The starting design was a 64-residue minibinder, modelled with its first two helices and the loop between them lying against an Ecp2 effector protein-like domain-containing protein from the Colletotrichum destructivum species complex.

Target sequence: MGVTPFPNAVCEPFTTSNNATVAVFRQDPVSSNKSHYMTIKMVTGHTIWNRNRAGKYEDDFCDNIRSTHSNSSSPRMPLIAECVAVKEWAVANAGHWVVSKKNLDKHKRVVLLAVGTCAFIVGATEENHADTGIIVSSKDVTKAMQDGIENPRLEGRVEVAGRFSCITGDGRDKVAANWYIANIETSDWDE

Starting binder: MELDEDEEDLREYLKIIENLLKNRSGGKLTEEEIKEEILETFEDYLEKLGYDLSDFKDVKKEFV

The predicted pose of the binder on its target:
């Protein structure tokens, strides 16, 4: 059991298209429970990953994707190569996170996926009206990551603040949410 | 933690999954396919969390 960069992360090896093996950290409290028993109540108060077995439903849950790239340079900014690995994992692994309202409100930002310096993070907006939180798919992550890493403003590094509208727990209504491509250790985006 | 409280929390979560399947399948899932996915989600989480599936038969009947 290694040290995780954020609570309830599952660490999984992932082979990139360049045949490099990286550690992918995914928000998943159900699967991160190894030697200690979590109750269902504890799990449902968190952000939960569900695999989309056989593509049973349309998983474009978020739309109206907008982004703003950072113009400043820092050695701690996400490396594009690690962000590419995040995107490749999201392409290869169909599923979604149910991001609970309680978890989102309490922590302000929730890390969904990370490789090295590069994390995909979601957060509530100042007008958070979702009663049941939001649902974000790996396809939504893929689209947001693609936008960020195809149009970098700094050589080899990228940092992005973004916004999209995602369905809520009723499976129908959409609410605005923030997303970020950032380094967890320097993630003071939107404070 | 009492099983009745765990049952209610599980129902709440499974309802979100049910809503997703019903409202986002674009008509591609039959009622039976929806029930199958809910059942798999239910059983997968209970097993991973170390619960006995037989202790949640009433919840299973509600969604299947």

All structures and binding effects described here were computed by a model, not measured. Binder helix 1 laid Y13, I16 and L20 across target I48, F61, H96, V98 and I135, and the following loop met the target loop around E58. Helix 2 paired two glutamates with target R53 and ran on toward target V30 and I40. Each mutant was compared with its parent, the best design up to that point.

The first mutant combined L21I, L29D and E37K. L21 had rested on target Y57 and L29 on target K56, while E37 formed a salt bridge with target R53. It ranked worse, and the model could not place it reliably. A lysine facing arginine may have been repelled, though any of the mutations could have contributed.

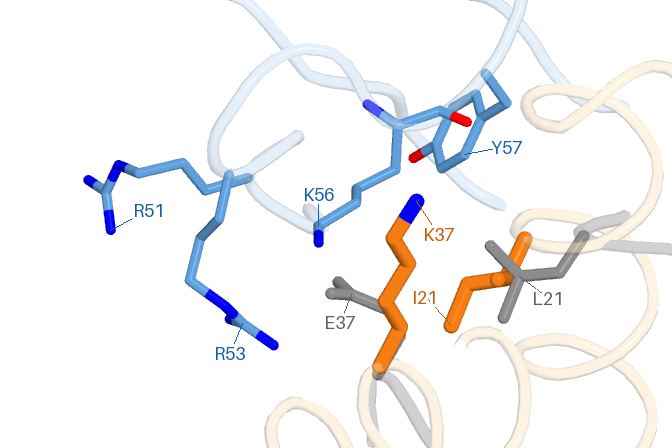
E37K and L21I overlaid on the parent's pose near target R53, K56 and Y57, with old side chains gray, new ones orange and target residues blue. Here and below, any dashes link polar atoms that lie close in one sampled model; the discussion ignores those that don't recur across predictions.

Next came M1Y, I17L, E37K and Y45E. M1 had no lasting contact, I17 grazed target N50 and H96, E37 paired with target R53, and Y45 lay against target V30 and I48. The set was predicted to be damaging. No dependable pose emerged, but placing a charge against those hydrophobic residues was a plausible cost.

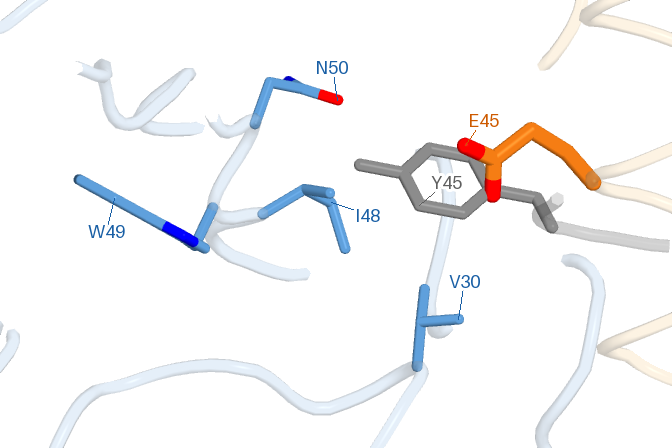
Y45E beside target V30 and I48.

R24Y, E40G, L46I and K48W were made together. R24 had hydrogen-bonded to the target backbone at E58 and D60, E40 paired with target R53, L46 brushed target I40, and K48 touched target V30. This mutant came out behind in the prediction, its placement uncertain. Glycine removed a charge and may also have loosened helix 2.

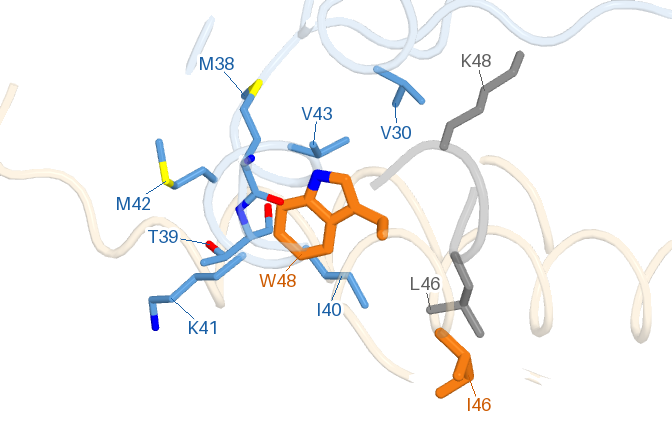
K48W and L46I overlaid on the parent's pose near target V30, I40 and V43.

I16V, N19I and Y51F altered a residue lying on target V98 and G169, and two that hydrogen-bonded to the target backbone, N19 at G169 and Y51 at I40. By the model, the mutant was less likely to bind. Its pose was unresolved, but neither isoleucine nor phenylalanine can form those side-chain bonds, which may have mattered.

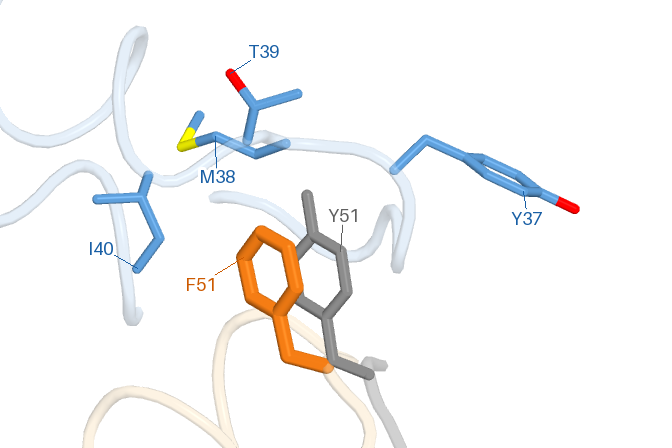
Y51F beside target residues Y37 to I40.

F56L changed a helix 3 residue that leaned on target I40. It ranked worse and gave no trustworthy pose, so contacts could not explain why.

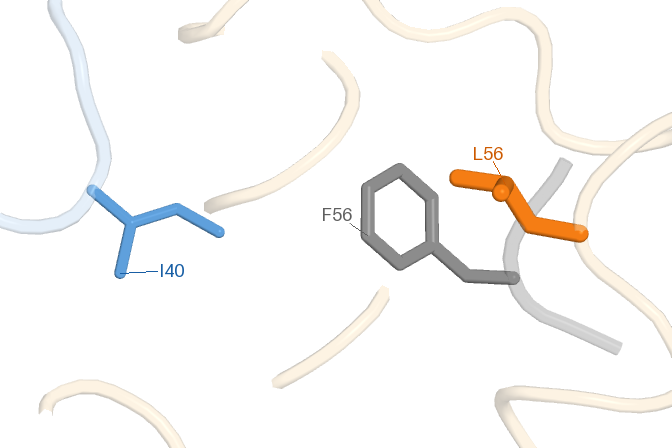
F56L next to target I40.

L49F replaced a helix 2 leucine that touched target I40 and V43. It came out far ahead in the prediction and became the parent. The ring reached target P29, H46 and I48 while keeping I40, and binder K48 gained a backbone hydrogen bond with target S31. The larger side chain probably filled this largely nonpolar patch better, outweighing the hydrogen bond from binder Y51 and the packing from F56 that were lost at target I40.

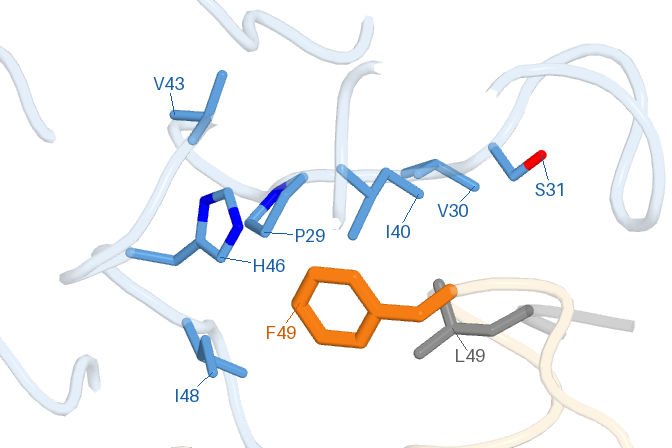
L49F among target P29, I40, V43, H46 and I48.

I16T and R24H followed. I16 had sat on target V98 and G169, while R24 bonded to the target backbone and lay along target F61, I167 and G171. The pair was predicted to be advantageous and was kept. T16 held the same partners, whereas H24 kept the packing and added hydrogen bonds to target E58 and the G171 backbone. Binder D9 also gained a salt bridge with target K102. The compact ring may have suited this site, although its effect was not isolated.

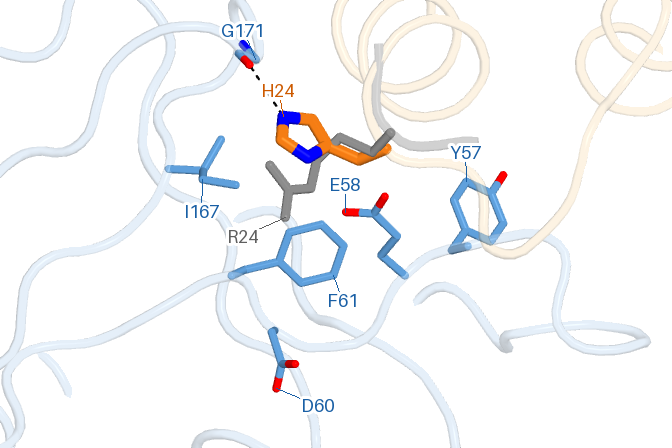
R24H among target E58, F61, I167 and G171.

I17E changed a side chain that only skimmed target N50, Y57, H96 and V98. The mutant ranked better and became the parent. Glutamate hydrogen-bonded to target N50, Y57 and H96, suggesting that this polar cluster offered partners that isoleucine could not use.

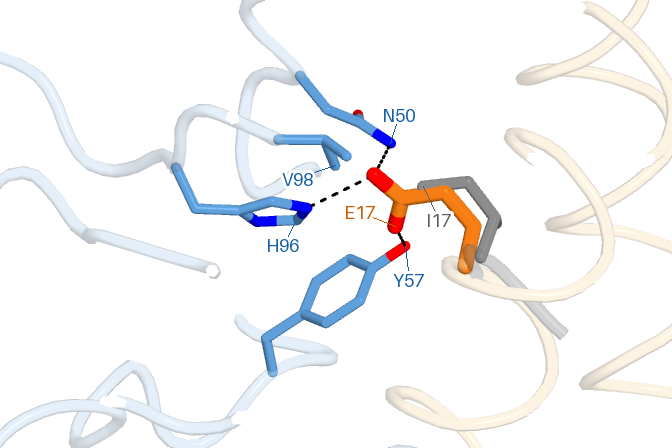
I17E with target N50, Y57, H96 and V98.

Another mutant carried E17N, S25F and K48L. E17 held that polar network, S25 lightly touched target K56 and E58, and K48 now had a salt bridge with target D28 and bonds to the target backbone at S31 and W49. The combination was predicted to be severely damaging, with no reliable placement. Disturbing two polar anchors at once was a likely cause.

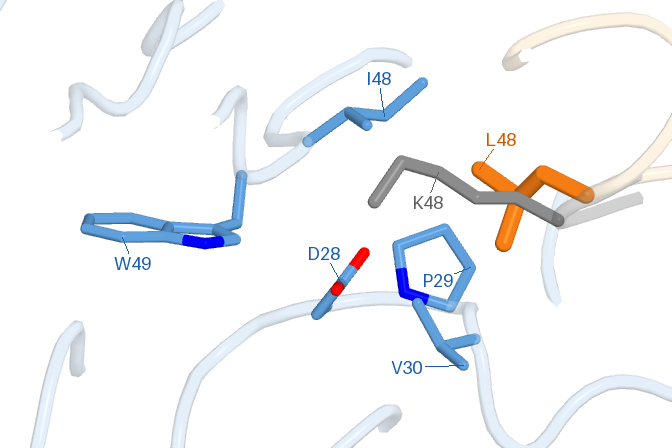
K48L near target D28, I48 and W49.

E18Q, N23Y and G26P came next. E18 had no regular partner, N23 touched target G171, and the backbone of G26 bonded to target E58. By the model, this mutant was more likely to bind, and all three mutations were carried forward. Q18 stayed free, Y23 extended to target R172, and P26 settled on target Y57 and E58, while binder S25 gained a bond to the target K56 backbone. Added packing and a stiffer loop may have offset the loss of the links from binder Y13 to target N50 and from E37 to target R53.

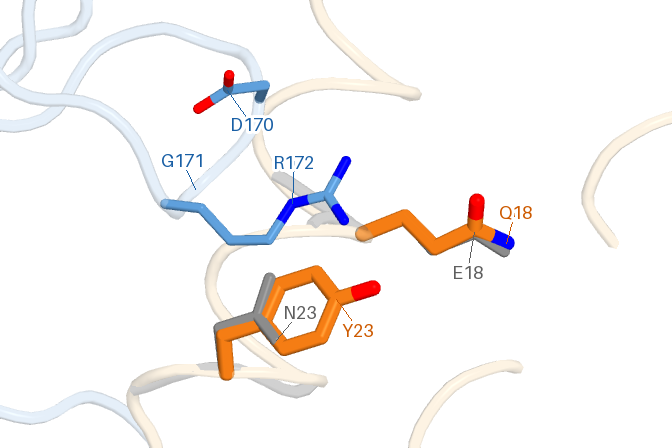
N23Y and E18Q, shown with target D170, G171 and R172.

E40Y replaced a glutamate that formed a salt bridge with target R53. It was predicted to be tolerated, ranking about level, and the parent was retained. Tyrosine lay against that arginine while binder E37 resumed its salt bridge, apparently an even trade.

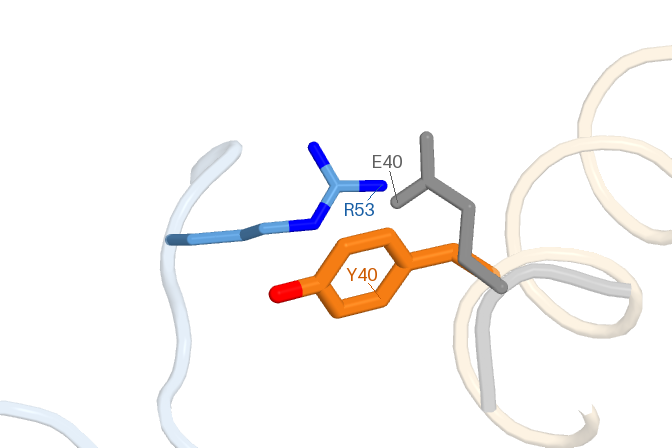
E40Y beside target R53.

E40Y was then joined by E2L and L20I. E40 paired with target R53, E2 had no steady partner, and L20 nestled among target Y57, F61, H96 and I135. The ranking hardly moved, so the parent stayed. L2 remained free, Y40 again lay on the arginine, and I20 met the same residues as leucine, suggesting that either isomer fitted there.

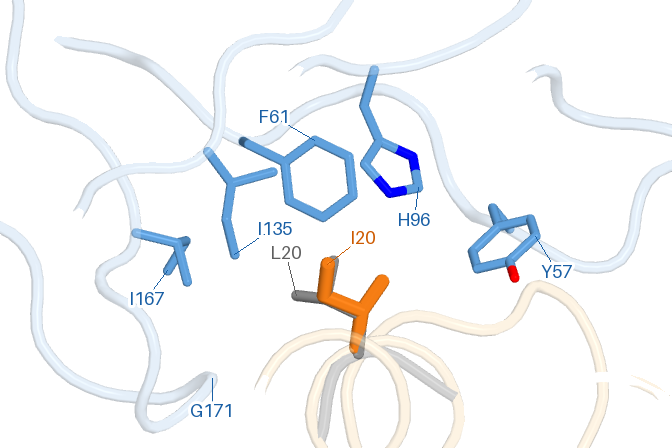
L20I among target Y57, F61, H96 and I135.

M1S, E7K, L39R and E40Y were also combined. Of the old residues, only E40, with its salt bridge to target R53, made a consistent contact. This mutant came out ahead in the prediction and became the parent. Y40 rested on target R53 and binder E37 paired with it, while S1, K7 and R39 made no lasting contact. Since E40Y alone had been neutral, the contacts did not explain the gain. Reducing the binder's net negative charge was one possibility.

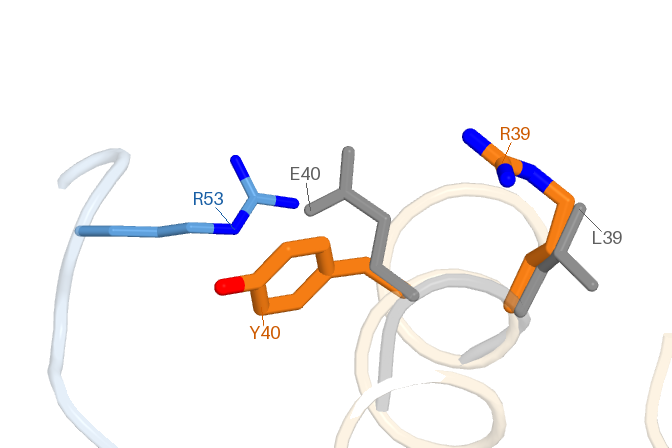
E40Y and L39R, shown with target R53.

K48H changed only the lysine that paired with target D28, touched target V30 and bonded to the target backbone at S31 and W49. It ranked far worse. Histidine kept the S31 bond and hydrogen-bonded to D28, but lost the salt bridge and the W49 bond. The site therefore seemed to need lysine's reach and positive charge.

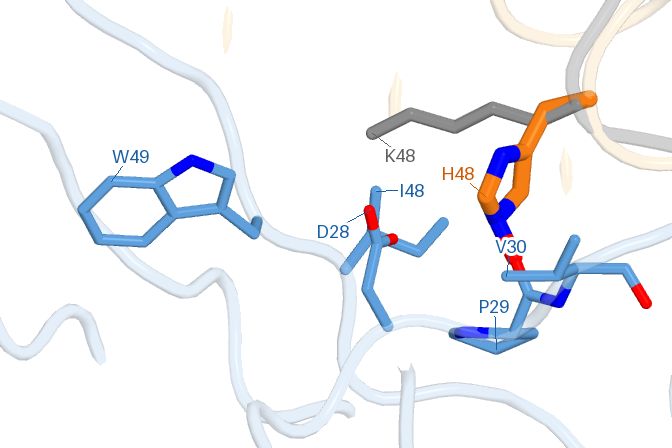
K48H near target D28, P29, V30 and W49.

D6S and K48M changed that same lysine along with an aspartate that no longer had a stable contact. By the model, the mutant was far less likely to bind. S6 grazed target K41, and M48 lay on target P29 and I48 without lysine's links to D28 and W49. Binder E37 and Y40 also lost their hold on target R53. Methionine is nearly as long as lysine, so length without charge appeared insufficient.

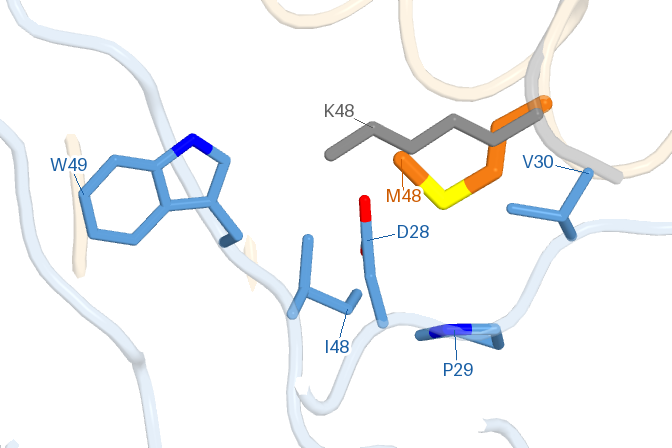
K48M near target D28, P29, I48 and W49.

E17P, L21R and L29N replaced the glutamate bonded to target N50, Y57 and H96 and two leucines that lay on target K56, with L21 also touching Y57. This mutant fell far behind in the prediction and could not be placed with confidence. Proline probably disrupted both helix 1 and the polar network, and arginine beside target K56 may have added repulsion.

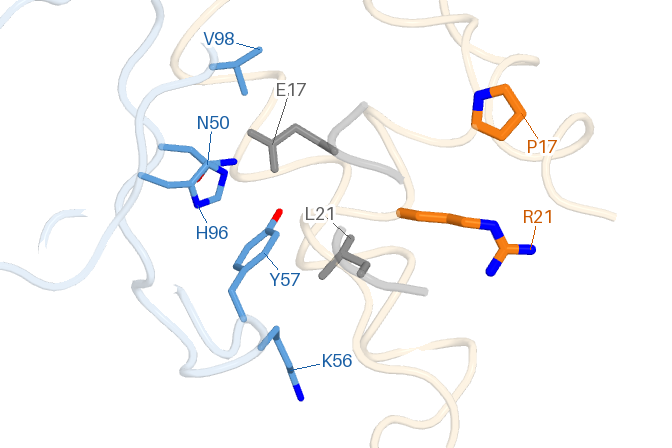
L21R and E17P overlaid on the parent's pose near target N50, K56, Y57 and H96.

The best design overall carried M1S, E7K, I16T, I17E, E18Q, N23Y, R24H, G26P, L39R, E40Y and L49F. It ranked far better than the start, and its interface was predicted with confidence.

Final binder: SELDEDKEDLREYLKTEQNLLKYHSPGKLTEEEIKEEIRYTFEDYLEKFGYDLSDFKDVKKEFV

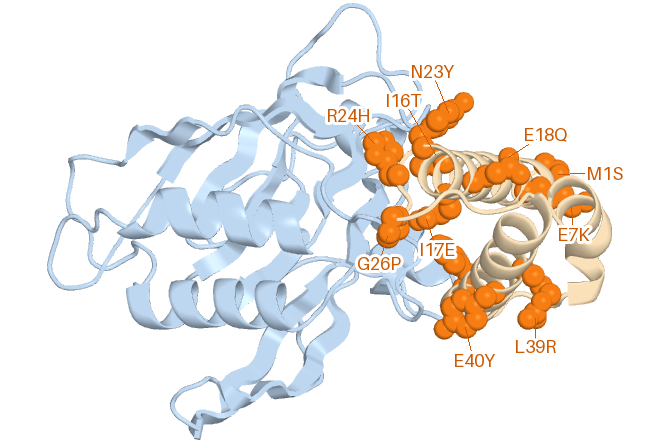
The final complex, with the target pale blue, the binder pale orange and side chains that differ from the start as orange spheres.

The predictions favored hydrophobic packing interspersed with well-placed polar anchors. The clearest evidence, from single mutations, supported an aromatic ring at binder position 49 against target P29, H46 and I48, a glutamate at 17 for target N50, Y57 and H96, and a lysine at 48 reaching target D28 and the W49 backbone. Around these, binder Y13 and Y45 covered target I48, and position 20 accepted leucine or isoleucine. Binder Y23, H24 and P26 fitted the target loops around E58 and G171, though each arrived with other mutations. Target R53 was well served by a glutamate at binder position 37 or 40, with tyrosine tolerated at 40.

Above all, the predictions argued against replacing binder K48, since every mutant that did so ranked worse. With less certainty, because the mutations came in groups, they also disfavored asparagine or proline at 17, lysine at 37, and charged or polar replacements for the packing residues at 21, 29 and 45.